# Editing a minibinder against a lipid-transfer protein

Target, a non-specific lipid-transfer protein (P3-like) from Anacardiaceae, or possibly one domain of it: MSSARLIVVFMTLLSLISRPAMGDAPTCDFVVLQLNPCLSYLMKSDAAPQSGCCSGVNNLKVYSDDQTARRTICQCIEQAAQTYTMIDYSLIGGLPQKCGVSLQLPHVTPGFDCSKA

Starting minibinder, 70 residues: SFAAFVREAERLRDRLAEADPDEVEREFERLFEEEERRPLTKRQKVPMVQAEFRFRTRLAEARRARRAAQ

Here is the predicted structure of the unmutated complex.
């Protein structure tokens, strides 16, 4: 094997074994599952997000540096916001900050343009 | 009762592994619409919506698995 082929094989193998979940967009299934415990807060049944909610928000942090993943998360939330009129959209954008999570969510409303995420 | 709704919603979610996802979705929608017509408090609606989210998550997984098997 030439040195160039060995380097390519090594870099490919390193990518497979050390590749983080970052760079892959999550499915809406995953996003909704992570944020499901936040519904009691987002529907104003609870005055603050519970620990399960903040854990779910934290699990989304891995996507914070990937523009495609951030836009996907935004779209998933926007689709949910169209379905559930009981969700207080003003609480969504501040949720990462309330949980101490370094993730930016725009102020998502029905029809929000997620290309700006 | 509300406990009966959550139990039945989870049963339908489990059926997605074996049954036609479109049929199971229709059964879930009938169940959900029936429960939604009840005079529920906000606190009672939270677990109803949470069960719907869990069902729809599994439904999407089932549809992807069905497509992959084709």
């Amino acid at each position: 094997m030439s040195s160039a082929r060995l380097i390519v094989v090594f870099m490919t193998l390193l990518s497979l074994i050390s590749r983080p979940a970052m760079g892959d967009a999550p499915t809406c299934d995953f996003v909704v599952l992570q944020l499901n415990p936040c519904l009691s807060y987002l529907m104003k049944s609870d005055a603050a997000p519970q620990s399960g909610c903040c854990s779910g928000v934290n699990n989304l942090k891995v996507y914070s540096d990937d523009q495609t993943a951030r836009r996907t998360i935004c779209q998933c939330i926007e689709q949910a916001a169209q379905t559930y009129t009981m969700i207080d959209y003003s609480l969504i954008g501040g949720l990462p900050q309330k949980c101490g999570v370094s993730l930016q969510l725009p102020h998502v409303t029905p029809g929000f343009d997620c290309s700006k995420a | 009762s509300f406990a009966a709704f959550v139990r039945e919603a989870e049963r339908l979610r489990d059926r997605l592994a074996e049954a036609d996802p479109d049929e199971v979705e229709r059964e879930f929608e009938r169940l959900f619409e029936e429960e939604e017509r009840r005079p529920l408090t906000k606190r009672q609606k939270v677990p109803m919506v949470q069960a719907e989210f869990r069902f729809r998550t599994r439904l999407a997984e089932a549809r992807r698995a069905r497509r992959a098997a084709q």

The site combined a helical surface, including target D29, V32, L33, N36, L39, S40 and M43, with loops carrying target K44, S45, Y84 and M86. The binder faced it with its third helix, where every edit fell. All structures and binding effects here were computed, and would have to be confirmed by experiment.

Each candidate was made from, and compared with, the best design so far, called the template. Residues belong to the binder unless marked as the target's.

## Candidate 1: T57Y

T57 rested against target D29. Replacing it with tyrosine was predicted to strengthen binding, and this candidate became the template.

Y57 reached target F30 and L33 as well as D29. The binder shifted, bringing A60 against target D29 and separating E61 from that like charge. Both the added nonpolar contact and the reduced repulsion may have helped.

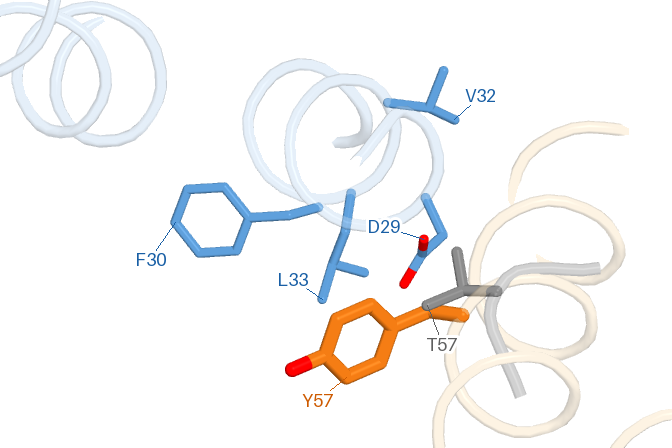
T57Y near target D29, F30 and L33, with the old side chain gray, the new one orange and target residues blue. Throughout, dashed lines are the polar contacts of just the one model drawn; the text counts only contacts that most of the models share.

## Candidate 2: Q50N

Q50 lay against target N36 and L39, hydrogen-bonding to the asparagine through its own backbone and also bonding to that residue's backbone. Shortening Q50 by one methylene weakened predicted binding sharply.

No reliable pose emerged. The amide was retained, so its reach probably mattered.

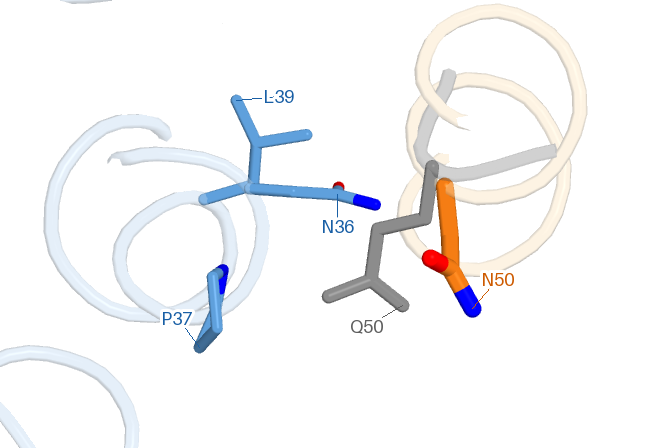
Q50N laid onto the template's pose, beside target N36, P37 and L39.

## Candidate 3: V46Y/F53G

V46 touched target L39, S40 and M43, while F53 covered target V32, N36, L39 and Y84. Enlarging the first and removing the second side chain was predicted to weaken binding greatly.

The binder could not be placed with confidence. Crowding at 46 or a cavity at 53 could each have been responsible.

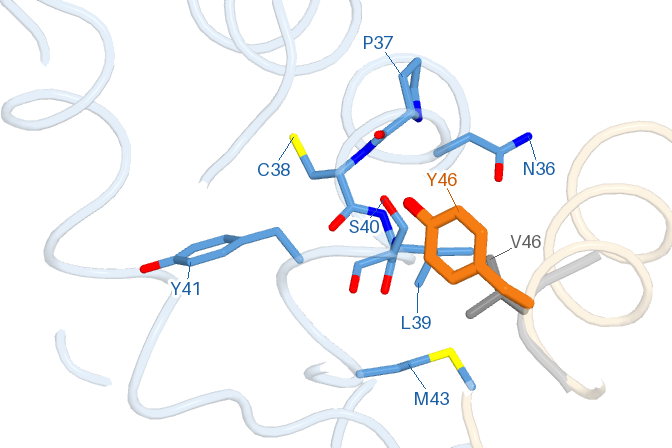
V46Y superimposed on the template's pose, near target L39, S40 and M43.

## Candidate 4: Q50S/F53Y

These edits replaced the glutamine bonded to target N36 and added a hydroxyl to the ring lying against target V32, L39 and Y84. Modelled binding fell far below the template's.

The resulting pose was uncertain. Serine may have been too short to reach the target backbone, or the tyrosine hydroxyl costly to bury.

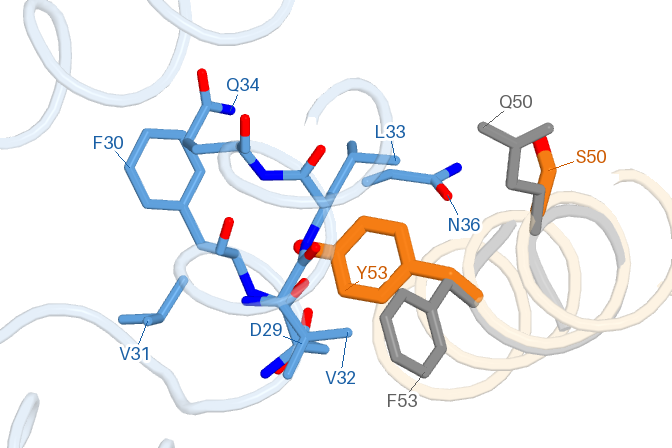
Q50S/F53Y laid onto the template's pose, with target V32, L33 and N36.

## Candidate 5: R43N/R64A

R43 only grazed target S45, whereas R64 formed a salt bridge with target D29. Without the two arginines, binding was predicted to be much weaker.

No dependable complex was obtained. Loss of the salt bridge seemed the likelier cause, although neither edit was tried alone.

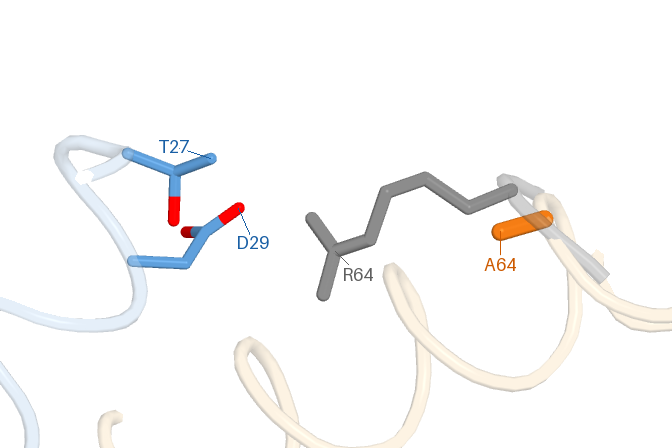
R64A beside target T27 and D29.

## Candidate 6: E52D/F53M

E52 leaned on target Y84 and hydrogen-bonded to it, and F53 contacted target V32, N36, L39 and Y84. Together the edits strengthened predicted binding, and both entered the template.

D52 and M53 kept the same partners, while K45 lost its contact with target M86. A shorter acid and a flexible nonpolar chain may have fitted more comfortably, but the contacts did not explain the gain.

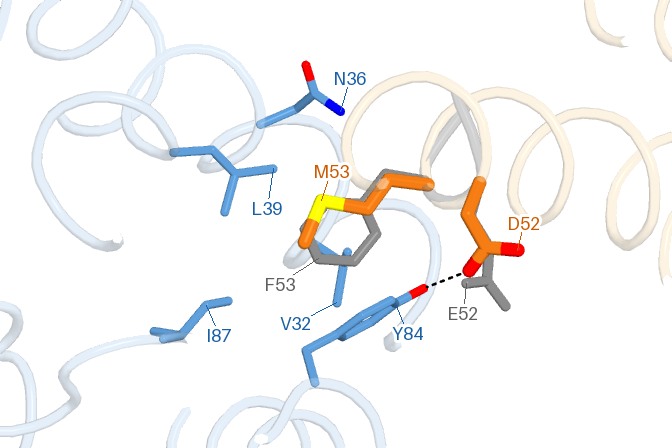
E52D/F53M among target V32, N36, L39 and Y84.

## Candidate 7: M53G/R64H

M53 occupied the patch around target V32, L39 and Y84, and R64 paired with target D29. A large loss of binding was predicted for glycine and histidine in their places.

The binder's position was unresolved. Glycine presumably left the patch uncovered, and histidine, shorter and mostly neutral, would have been a poor partner for aspartate.

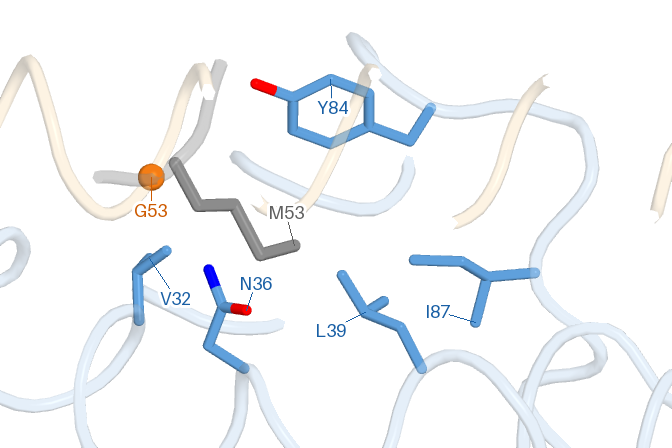
M53G with target V32, N36, L39 and Y84.

## Candidate 8: R43N/V49W

R43 skimmed target S45, and V49 sat among target L39, M43, Y84 and M86. The pair of edits was predicted to weaken binding severely.

There was no trustworthy pose to inspect. Tryptophan may have overfilled the space around valine, though a cost from R43N, also present in candidate 5, could not be excluded.

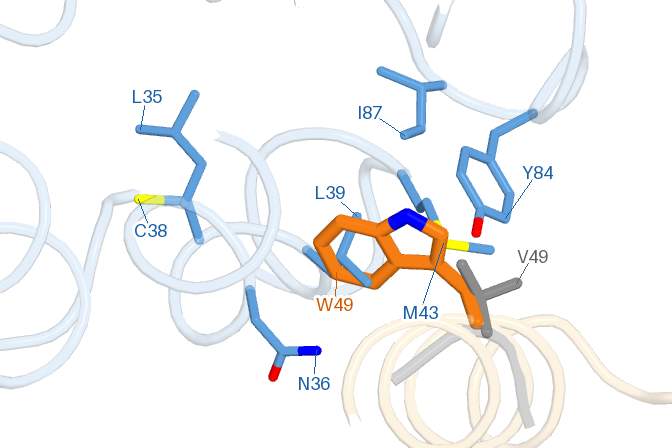
V49W overlaid on the template's pose, among target L39, M43 and Y84.

## Candidate 9: K45F/D52V

K45 made only glancing contact with target M43, and D52 hydrogen-bonded to target Y84. With both made nonpolar, computed binding dropped steeply.

No clear binding arrangement emerged. Valine's side chain could not have kept the hydrogen bond, a plausible cause, but the share due to F45 was unknown.

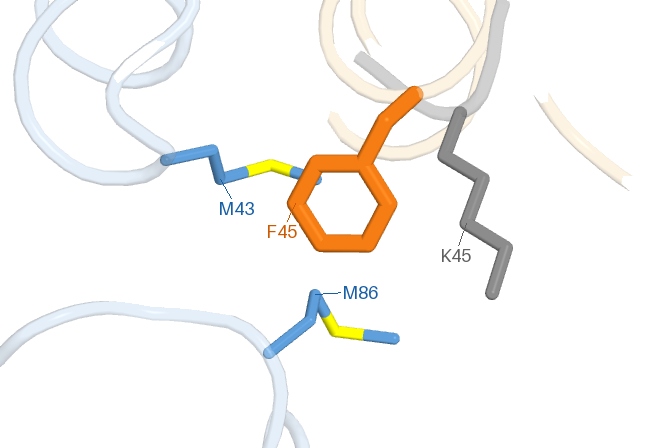
K45F laid onto the template's pose, near target M43 and M86.

## Candidate 10: Q50A/R54H

Q50 engaged target N36 and L39, while R54 lightly brushed target L33 and N36. This combination was predicted to weaken binding.

A50 kept the hydrogen bond from its own backbone to target N36 but lost glutamine's other contacts. H54 settled against target L33, and Y57 lost touch with target F30. The histidine contact apparently did not make up for these losses.

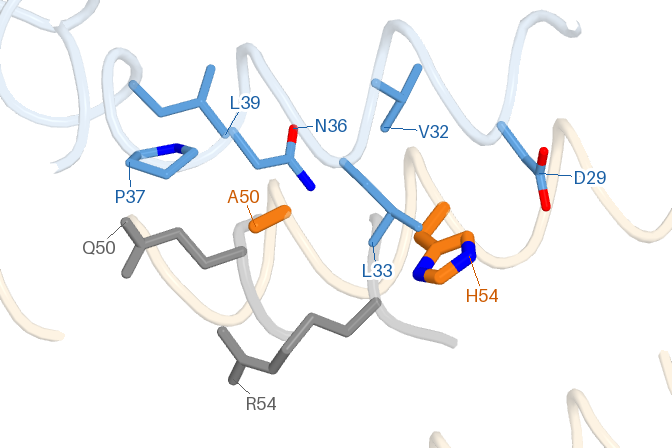
Q50A/R54H with target L33, N36 and L39.

## Candidate 11: M53E

M53 lay against target V32, N36, L39 and Y84. Predicted binding weakened with glutamate in its place.

E53 still touched target V32, L39 and Y84 and formed a hydrogen bond to target N36. Contact with target M86 passed from V49 to K45. Stripping water from a charge in this largely nonpolar patch probably cost more than the new bond returned.

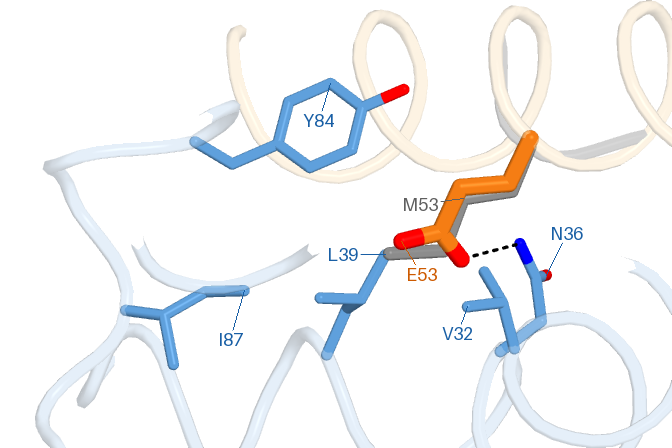
M53E among target V32, N36, L39 and Y84.

## Candidate 12: P47R/Y57A

P47 had no consistent partner on the target, and Y57 spanned target D29, F30 and L33. The two edits were predicted to strengthen binding and were carried forward in the template.

R47 likewise found no lasting partner, and A57 touched target D29 and L33. R54 gained a hydrogen bond to target N36, while M53 lost contact with that residue and A60 with target D29. Removing proline may have steadied the helix, or alanine may have let it sit differently. The effects were not separated.

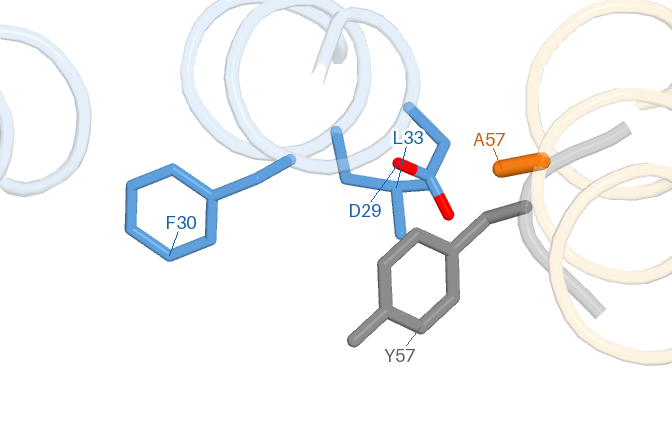
Y57A beside target D29, F30 and L33.

## Candidate 13: R43E/D52V

R43 sat at the fringe near target S45, and D52 bonded to target Y84. Reversing the first charge and removing the second greatly weakened modelled binding.

The complex could not be modelled reliably. As in candidate 9, valine removed a hydrogen-bonding group, though the charge reversal may also have contributed.

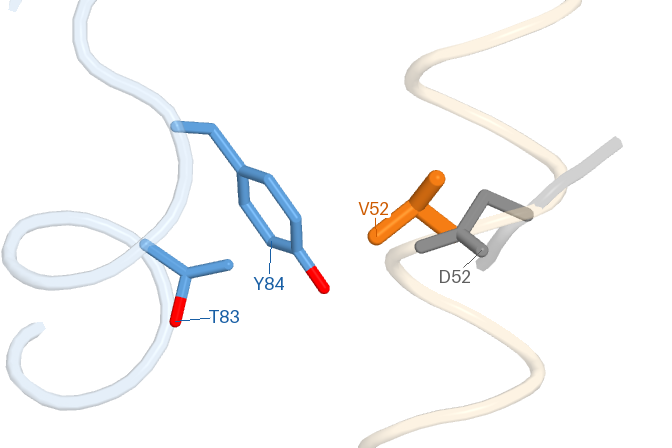
D52V near target T83 and Y84.

## Candidate 14: K45F/Q50H

K45 scarcely reached target M43, whereas Q50 was closely engaged with target N36 and L39. The candidate was predicted to bind far more weakly.

Its placement remained uncertain. A rigid imidazole may have failed to reproduce glutamine's bonding geometry, but K45F again confounded the comparison.

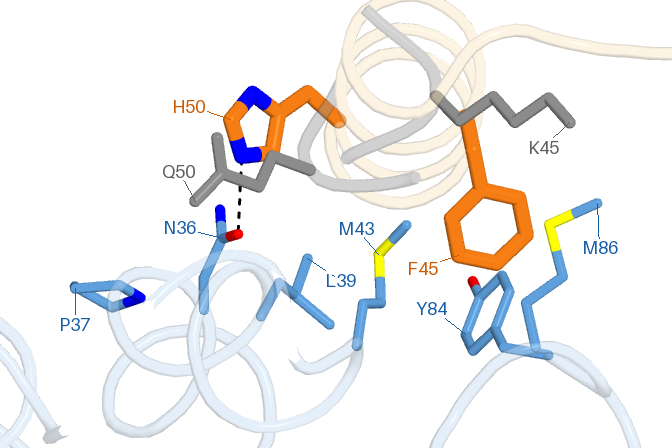
K45F/Q50H with target N36, L39, M43 and M86.

## Candidate 15: K42Q/V46L

K42 lay along target K44 and S45, hydrogen-bonding to the backbone of the former, and V46 touched target L39, S40 and M43. Computed binding weakened substantially with these edits.

Q42 only brushed target M43 and S45, while L46 kept valine's partners. V49 lost target M43, Q50 its bond to the target N36 backbone, and R54 its bond to the same asparagine. A released loop contact or the bulkier leucine may have unseated the helix.

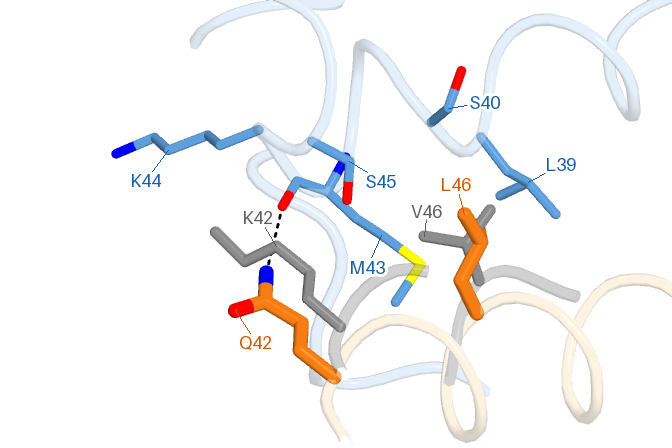
K42Q/V46L beside target L39, S40, M43, K44 and S45.

## Candidate 16: D52N

D52 rested on target Y84 and hydrogen-bonded to it. Exchanging the acid for its amide was predicted to weaken binding.

N52 retained only marginal contact with the tyrosine. Since size hardly changed, this single edit suggested that a carboxylate was the better acceptor for the tyrosine hydroxyl.

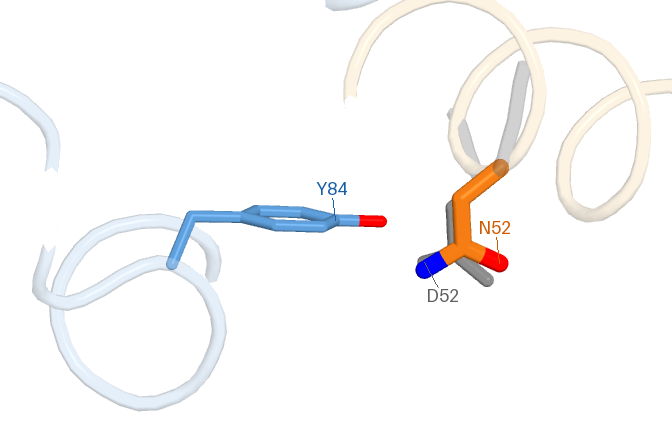
D52N beside target Y84.

## Candidate 17: D52E/E61D

D52 bonded to target Y84, and E61 just reached target D29. Both edits conserved charge, and predicted binding was much weaker.

E52 touched target Y84 without a hydrogen bond, D61 remained peripheral, and A57 lost contact with target D29. Glutamate at 52 had made that bond in earlier templates, so any penalty for its length probably depended on the surrounding residues. E61D may also have mattered.

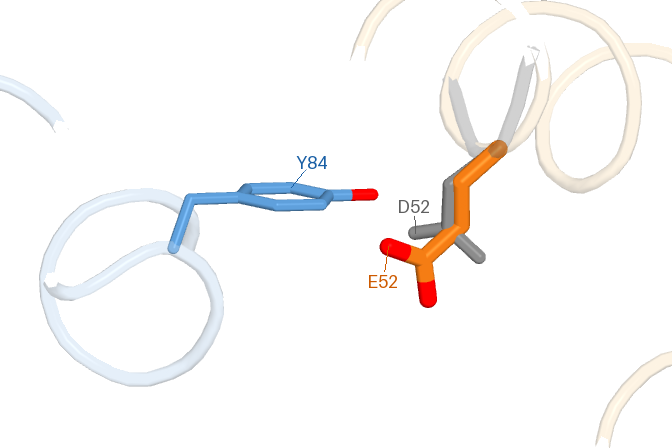
D52E beside target Y84, with the template laid onto the new pose.

## Candidate 18: V46W/D52V

V46 nestled against target L39, S40 and M43, and D52 held target Y84. Tryptophan and valine at these positions were predicted to weaken binding markedly.

No convincing pose was found. Excess bulk at 46 and the missing carboxylate at 52 were both plausible causes.

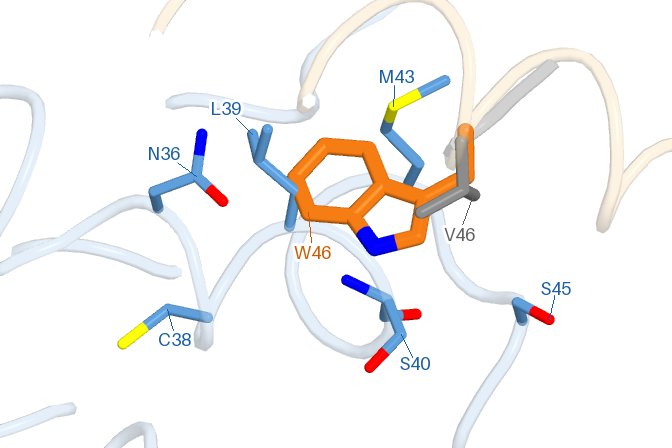
V46W superimposed on the template's pose, near target L39, S40 and M43.

## Candidate 19: V49K/A57V

V49 was surrounded by target L39, M43, Y84 and M86, and A57 met target D29 and L33. The edits brought a large drop in predicted binding.

The model gave no reliable placement. Burying lysine in a nonpolar cluster seemed the likelier problem, since position 57 had already accommodated threonine and tyrosine, but the edits were not tested apart.

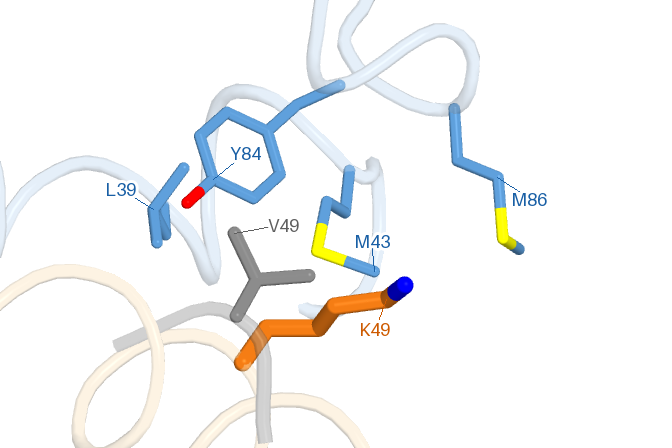
V49K among target L39, M43, Y84 and M86.

## The final design: P47R/E52D/F53M/T57A

Candidate 12 was the best overall, with a confidently modelled interface and much stronger predicted binding than the starting design.

Final sequence: SFAAFVREAERLRDRLAEADPDEVEREFERLFEEEERRPLTKRQKVRMVQADMRFRARLAEARRARRAAQ

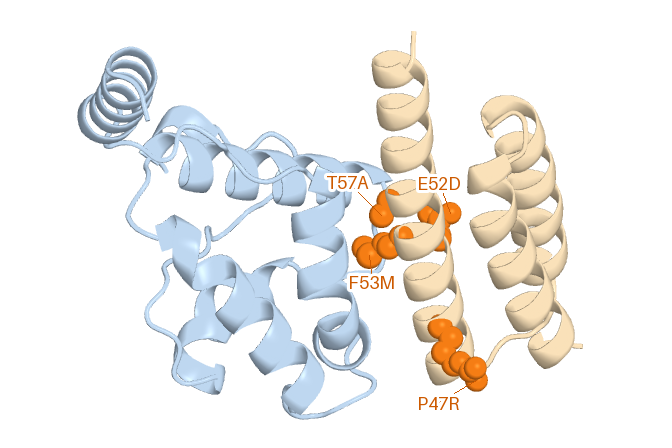
The whole final complex, with the target pale blue, the binder pale orange and side chains that differ from the start as orange spheres.

## What the target wanted from a binder

The predictions favored a helix with a nonpolar center: compact valines at 46 and 49 against target L39 and M43, and methionine at 53 against target V32, L39 and Y84. Phenylalanine also fitted at 53, whereas glutamate weakened predicted binding. Larger residues at 46 or 49, lysine at 49, and glycine or tyrosine at 53 were disfavored, though each was seen only alongside another edit.

Around that center, the predictions favored polar groups with the appropriate reach and charge. Single edits supported glutamine over asparagine at 50, facing target N36, and aspartate over asparagine at 52, facing target Y84. Paired edits suggested keeping K42 for the target K44 backbone, R54 for target N36 and R64 for target D29.

Position 57 was more permissive, with tyrosine favored over threonine, and alanine favored together with arginine in place of P47. The main things to avoid, by these predictions, were crowding or charging the nonpolar center and removing the hydrogen-bonding and salt-bridging groups around it.